Redesigning an antibody interface with ribosomal protein bL27

The target was large ribosomal subunit protein bL27: MGIKAFGGQTISAGSIIVRQRGTRFHPGLNVGCGKDHTLFATTDGKVEFTTGGAKGRKFVNVVSA

The starting antibody Fv, with its heavy chain (HC) and light chain (LC) each numbered sequentially, was: VH: QVQLVESGGGLVKPGGSLRLSCAASGFPIHEYLMTWIRQAPGQGLEWVSYIFGNGRKTYYADSVKGRFTISRDNAKNSLFLQMNSLRVEDTAVYYCARRYNLQVMDVWGQGTTVTVSS VL: DIQMTQSPSSLSASVGDRVTITCRASQSIDYFVNWYQQKPGKAPKLLIYATDVYQSGVPSRFSGSGSGTDFTLTISSLQPEDFATYYCQQLDSSGQYTFGQGTRLEIK

Modelled complex:
């Protein structure tokens, strides 16, 4: 379990970014979530971690370079 | 400004075919998952299909699988839905939408109406 | 499959009222719920994603909350332009989209 790609890393669509048991990280821009809560890129780009929402949730994003 | 415009809707008999188009402007379509959503008269929203930015993966609702084909032409900044073997229950307004991610549609077109009737 | 049930199906309220719309999932979900507004004859518009993250330009009177199976959309002081149908939505783990049936909000 854990982060498989770090912030700023270039990543391809379909690649895993985070493996986790719960929802410590949430899917943001261009990120999908699987049945096992695995977060993966839906587009090519760079990995970005952000916080948002009223509870300060952590999001994983894939942004254009 | 960011905009999606659908076209290609119309009246068709059961068993017929239509091809819907969606022209995107104000953003490069290749950076996004794109999706089709439909809304039958007086009903709620129903997801139809989505396609990855590079076009390599497509996904369909069970109700349309095998009959509808989503495609994109990133060079023309356009999304398409080929609808074959149409049924009366496919009657709906069809919206093109840009996906923020797998869960969220952040930009929607105005829709194009498909009517399937004898 | 996860079913999303909105409550109420419709309601009438006056300008200035606080309005709460509830969305209940048939199973416990740890994922977010998204909210869309659809005015008559118009396409839906994203208001809130990930339960409580607001889309740019959404008025501050709109707020979202919830977890587990229960989620809410609140309009703190209803305005005439808020007449619309509101939909909650989520993506289940099978890749299927589930929208609530909608809540039609009418202004008295």
């Amino acid at each position: 379990m854990g982060i498989k790609a770090f912030g700023g890393q270039t990543i391809s669509a379909g690649s895993i970014i985070v493996r986790q048991r719960g929802t410590r990280f949430h899917p943001g821009l261009n990120v999908g979530c699987g049945k096992d809560h695995t977060l993966f890129a839906t587009t090519d780009g760079k990995v970005e971690f952000t916080t948002g929402g009223a509870k300060g949730r952590k999001f994983v994003n894939v942004v254009s370079a | 400004q960011v905009q999606l415009v659908e076209s290609g809707g119309g009246l068709v008999k059961p068993g017929g075919s239509l091809r819907l188009s969606c022209a995107a402007s104000g953003f490069p379509i290749h950076e996004y998952l794109m999706t089709w959503i439909r809304q039958a008269p007086g009903q709620g929203l129903e997801w139809v299909s989505y396609i990855f930015g590079n076009g390599r993966k497509t996904y369909y609702a069970d109700s349309v699988k095998g009959r509808f084909t989503i495609s994109r032409d990133n060079a023309k900044n356009s999304l398409f839905l080929q609808m074959n073997s149409l049924r009366v229950e496919d009657t709906a307004v069809y919206y093109c939408a840009r996906r923020y991610n797998l869960q969220v549609m952040d930009v929607w077109g105005q829709g194009t109406t498909v009517t399937v009737s004898s | 499959d996860i079913q999303m049930t909105q409550s109420p199906s419709s309601l009438s309220a006056s300008v200035g009222d606080r309005v709460t719309i509830t969305c209940r999932a048939s199973q416990s979900i740890d994922y977010f719920v998204n909210w869309y507004q659809q005015k008559p004859g118009k396409a839906p518009k994203l208001l809130i994603y990930a339960t409580d993250v607001y889309q740019s330009g959404v008025p501050s009177r709109f707020s979202g909350s919830g977890s587990g199976t229960d989620f809410t959309l609140t309009i703190s002081s209803l305005q005439p332009e808020d007449f619309a149908t509101y939909y909650c939505q989520q993506l289940d783990s099978s890749g299927q989209y589930t929208f609530g049936q909608g809540t039609r909000l009418e202004i008295k």

All structures and binding outcomes here were computed predictions, and none was measured in the laboratory.

Trial 1 combined HC N101L, LC A50G and LC D52L, and ranked worse than the start. HC Asn101, in CDR-H3, had hydrogen-bonded to the backbone of target Pro27 and Gly28. In CDR-L2, LC Ala50 had rested against target Phe59, and LC Asp52 had formed a salt bridge with target Arg57. Leucine side chains can supply neither polar interaction, and glycine lacks alanine's methyl group, but the variant had no reliable pose to show which loss mattered.

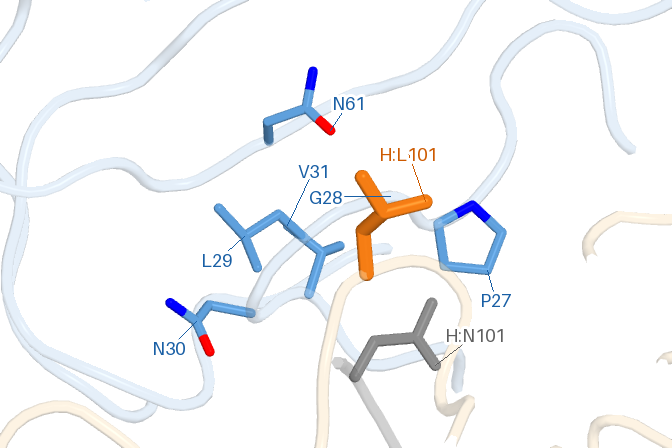
HC N101L is overlaid on the earlier pose near target Pro27 and Gly28, with the old side chain gray, the new one orange and target residues blue. In every panel, a dashed line is a polar contact in that particular model; the description keeps to bonds found in a majority of the models.

Trial 2, with HC N101A, LC D30N and LC D52F, also ranked lower. LC Asp30, in CDR-L1, had only grazed target Thr23 and His37. The likelier costs were again the amide of HC Asn101 and the charge of LC Asp52, although the new complex was too uncertain to confirm this.

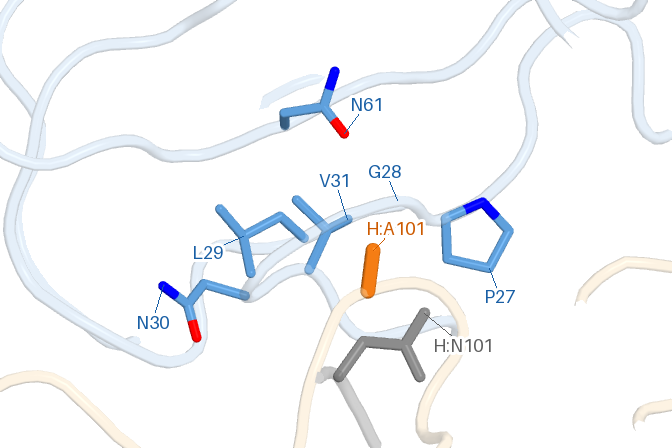
HC N101A is overlaid on the earlier pose near target Pro27, Gly28 and Leu29.

In trial 3, HC Q103N and LC Y31T were predicted to weaken binding. HC Gln103 had scarcely reached target Pro27, whereas LC Tyr31 had lain against target Cys33 and hydrogen-bonded to the backbone of target Gly34. Threonine was probably too short to do the same, but no dependable pose emerged.

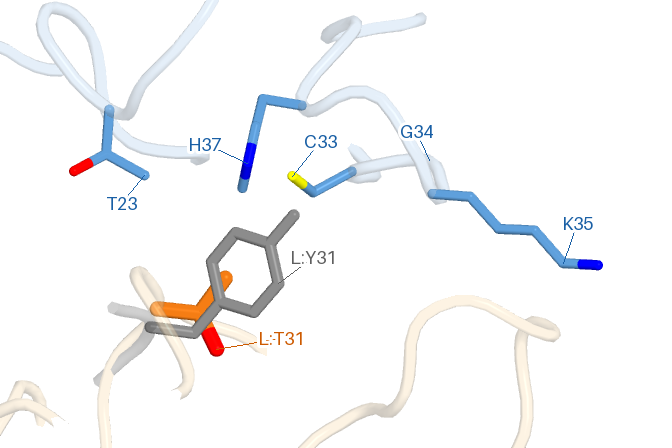
LC Y31T is shown with target Cys33, Gly34 and His37.

Trial 4 made the single replacement LC F32K, and the modelled interaction got weaker. This CDR-L1 phenylalanine had nestled among target His26, Arg57 and Phe59. The variant could not be placed confidently, but exchanging an aromatic ring for a positive charge beside an arginine was a plausible penalty.

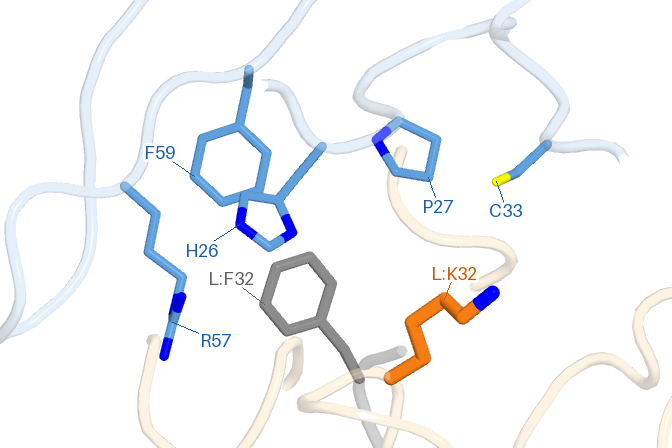
LC F32K is shown with target His26, Arg57 and Phe59.

Trial 5 paired HC N101Q with LC A50E and ranked worse. Glutamine kept the amide, but its extra length may have misaligned the bonds to target Pro27 and Gly28. Glutamate brought bulk and charge where a methyl group had met target Phe59. With the pose unresolved, either could have been responsible.

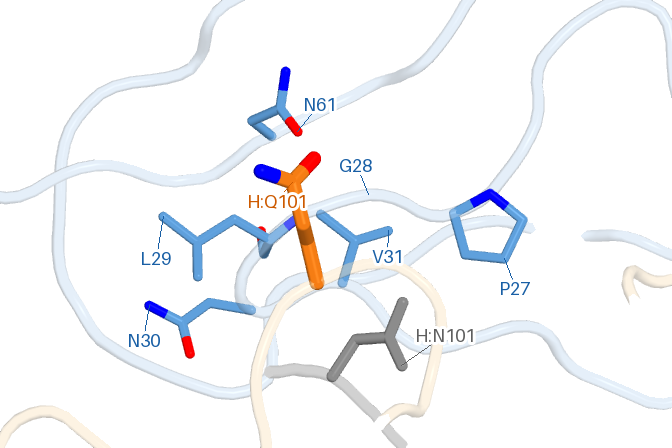
HC N101Q is overlaid on the earlier pose near target Pro27, Gly28 and Asn30.

Trial 6 introduced LC Y31V, LC F32Y and LC S93D and ranked about the same, so the start remained the running best. LC Val31 lost the tyrosine's contacts, while LC Tyr32 hydrogen-bonded to target His26 and leaned on it and Pro27. LC Ala50 gained a backbone hydrogen bond to target Arg57, and LC Asp93, like the serine, only brushed target Lys35. Gains and losses may have cancelled.

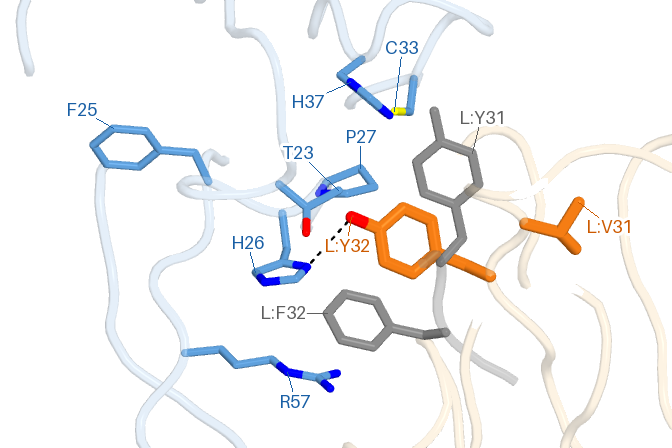
LC F32Y and LC Y31V are shown with target His26, Pro27 and Cys33.

Trial 7, HC L33I alone, ranked lower. HC Leu33, in CDR-H1, had sat against target Thr42. Isoleucine is equally large but branches closer to the backbone, so shape seemed to matter here, although the variant gave no trustworthy pose.

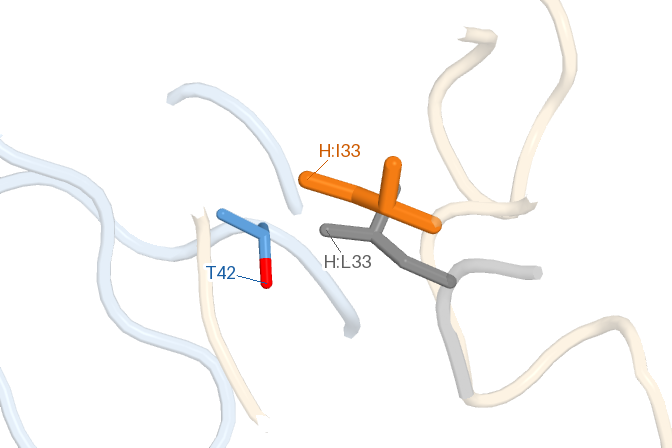
HC L33I is shown beside target Thr42.

In trial 8, HC Y100W was predicted to strengthen binding, and the variant became the running best. Like the tyrosine, this CDR-H3 tryptophan covered target Gly28 and Leu29 and made a backbone-to-backbone hydrogen bond with target Asn30. Glycine leaves the main chain exposed, and a broader ring may have covered that surface better. Elsewhere, LC Val53 gained contact with target Gly53, while LC Phe32 lost touch with target Arg57 and Phe59.

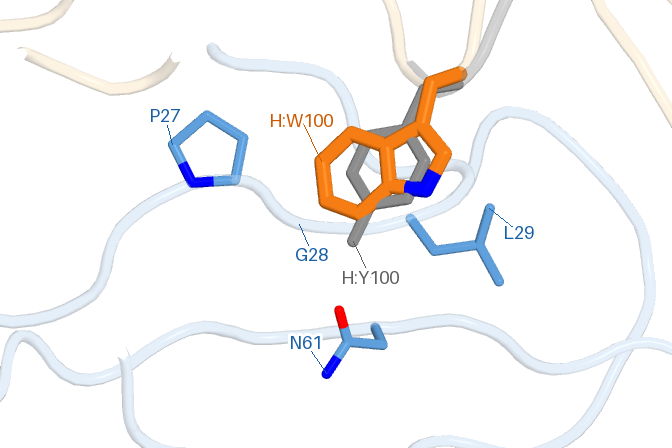
HC Y100W is shown with target Gly28 and Leu29.

Trial 9 added LC D52E and LC S94Q, and ranked worse than the new running best. Where LC Asp52 had paired with target Arg57, the longer glutamate formed salt bridges with both target Lys55 and Arg57, and LC Tyr49 met target Phe59. LC position 94 had no lasting contact before or after. These added contacts did not explain the decline.

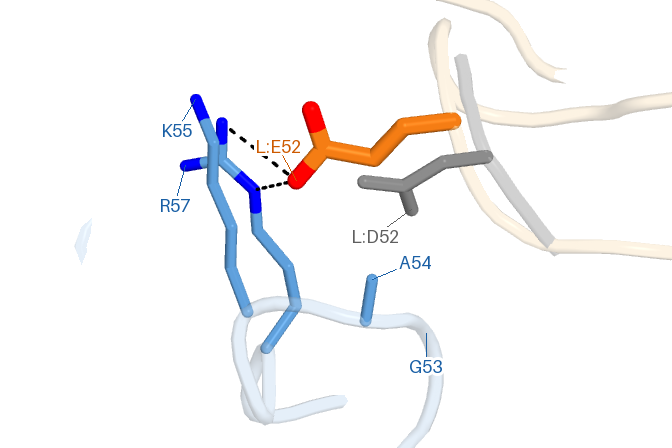
LC D52E is shown with target Lys55 and Arg57.

Trial 10 combined HC E31T and HC R99N and ranked far better, so both were carried forward. HC Thr31 kept the glutamate's contact with target Ser64 and restored a backbone hydrogen bond to target Asn30 seen in the starting design. HC Asn99 just reached that asparagine, whereas the arginine had made no consistent contact. In CDR-H2, HC Phe52 gained contact with target Phe40, and HC Gly53 bonded backbone to backbone with target Thr42. The LC Asp52 bridge to target Arg57 and the LC Val53 contact with target Gly53 disappeared. Shorter, neutral side chains may have let the heavy chain settle closer, though neither replacement was tested alone.

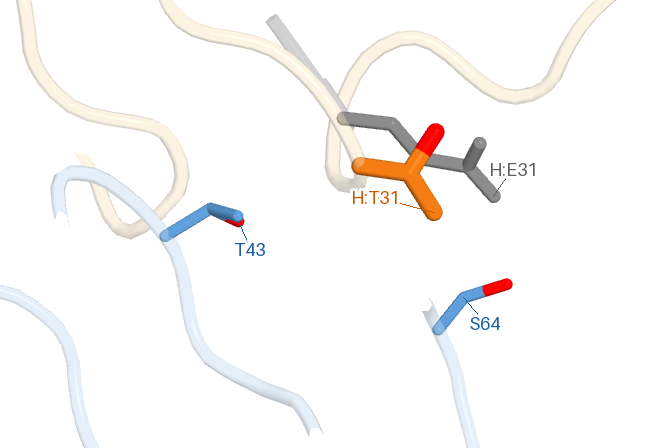
HC E31T is shown with target Thr43 and Ser64.

Trial 11, with HC W100Y, LC S93G and LC G95Y, ranked higher and became the running best. The restored HC Tyr100 kept the tryptophan's contacts and added a hydrogen bond to the backbone of target Leu29. In CDR-L3, LC Gly93 largely gave up the serine's contact with target Lys35, while LC Tyr95 reached target Gly34 and Phe40, which the glycine had not engaged. HC Gln103 also bonded to the backbone of target Cys33. The new aromatic contact was a plausible contributor, but its effect could not be separated from the others.

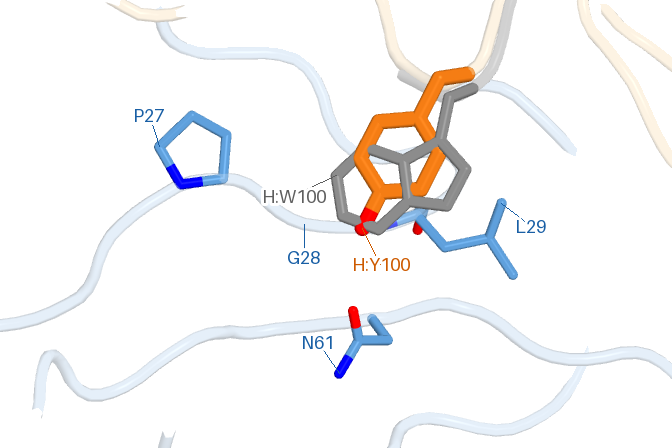
HC W100Y is shown with target Gly28, Leu29 and Asn61.

Trial 12 tested LC Y31V alone, and the modelled interaction got weaker. By now LC Tyr31 lay against target His26 and hydrogen-bonded to it, and valine did neither. The salt bridge of LC Asp52 also switched from target Lys55 to Arg57. The result suggested that the tyrosine's reach and hydroxyl mattered, and that accompanying replacements might have masked its loss in trial 6.

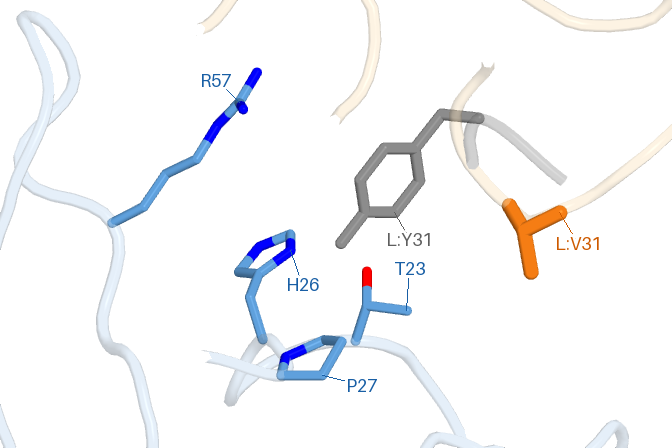
LC Y31V is shown with target His26 and Pro27.

Trial 13 brought together HC N54K, HC Y100L and HC N101H, and ranked far worse. HC Asn54 had hydrogen-bonded to target Asp44, HC Tyr100 to the backbone of target Leu29, and HC Asn101 to that of target Pro27 and Gly28. Disturbing these polar groups together, along with the tyrosine ring, probably cost too much, though no credible pose was available to check.

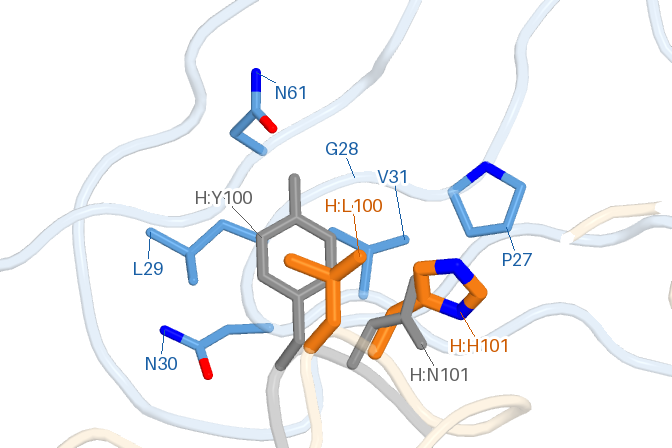
HC N101H and HC Y100L are shown with target Pro27, Gly28 and Leu29.

In trial 14, HC Y100R, LC F32L and LC D52S were predicted to weaken binding. HC Arg100 kept the main-chain bond with target Asn30 but lost the tyrosine's contacts with target Gly28 and Leu29. LC Leu32 touched target Pro27 but no longer Cys33, and LC Ser52 lost the salt bridge with target Lys55. Any of these losses could have contributed.

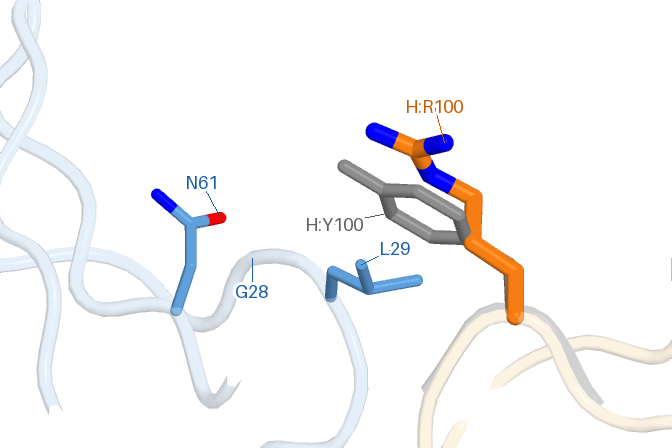
HC Y100R is shown with target Gly28 and Leu29.

Trial 15, LC S94D, left the ranking essentially unchanged and was not kept. Neither serine nor aspartate made a persistent target contact from this CDR-L3 position, which probably explained the tolerance for a new charge.

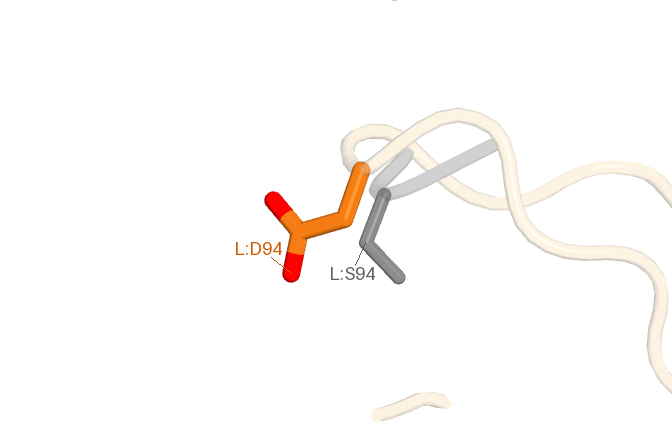
LC S94D is shown with no target residue near enough to draw.

Trial 16 made the replacement HC L102Q and ranked lower. The CDR-H3 glutamine kept the leucine's backbone bond with target Val31 and its contacts with target Gly32 and Phe40, but lost target Thr42. It gained a hydrogen bond to the backbone of target Cys33 as HC Gln103 lost its own. LC Phe32 also left that cysteine, and LC Asp52 lost its bridge to target Lys55. The site appeared to prefer a nonpolar side chain, with the new bond merely displacing an existing one.

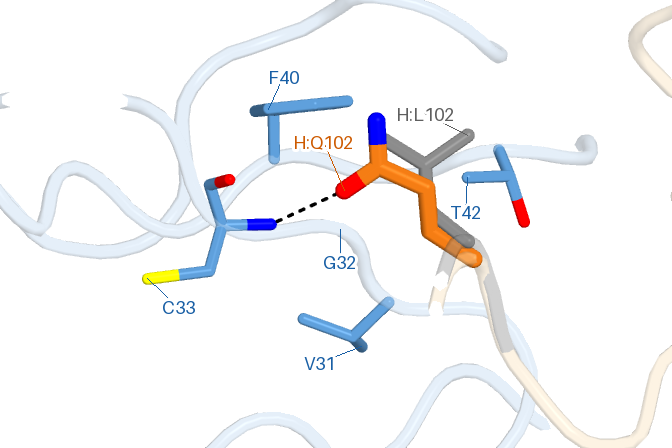
HC L102Q is shown with target Cys33, Phe40 and Thr42.

The overall best design came from trial 11, carried HC E31T, HC R99N, LC S93G and LC G95Y, and ranked far better than the start: VH: QVQLVESGGGLVKPGGSLRLSCAASGFPIHTYLMTWIRQAPGQGLEWVSYIFGNGRKTYYADSVKGRFTISRDNAKNSLFLQMNSLRVEDTAVYYCARNYNLQVMDVWGQGTTVTVSS VL: DIQMTQSPSSLSASVGDRVTITCRASQSIDYFVNWYQQKPGKAPKLLIYATDVYQSGVPSRFSGSGSGTDFTLTISSLQPEDFATYYCQQLDGSYQYTFGQGTRLEIK

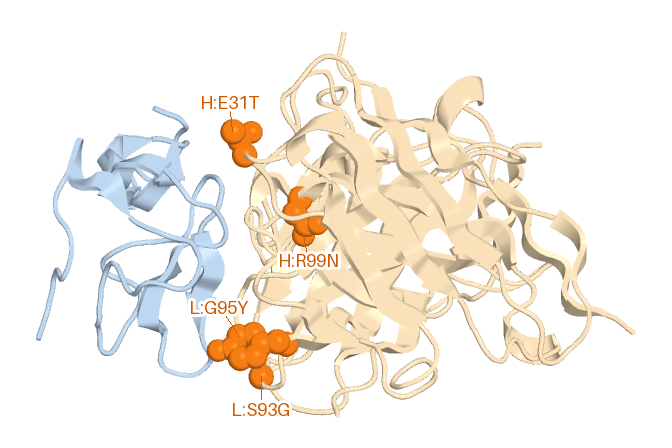
The final complex is shown with the target pale blue, the binder pale orange and side chains that differ from the start as orange spheres.

The predictions favored a binder that laid CDR-H3 along the target backbone from Pro27 to Cys33. This called for tyrosine or tryptophan at HC 100 and nonpolar leucine at HC 102, with hydrogen-bonding amides at HC Asn101 and HC Gln103, although those two were never varied alone. Around target Phe40 and Thr42, the favored design placed hydrophobic or aromatic side chains at HC Leu33, HC Phe52 and LC Tyr95, supported by hydrogen bonds from HC Gly53 and HC Asn54. Short, neutral residues were favored as a pair at HC 31 and 99, as were aromatic rings at LC 31 and 32 near target His26 and Pro27.

The predictions argued against isoleucine at HC 33, glutamine at HC 102, lysine at LC 32 and an uncompensated valine at LC 31. Every variant that replaced HC Asn101 or LC Asp52, or removed the ring at HC 100, also ranked lower, always alongside other replacements. Overall, fit against the target's exposed backbone and nonpolar patches seemed a better guide to predicted binding than an extra salt bridge or hydrogen bond.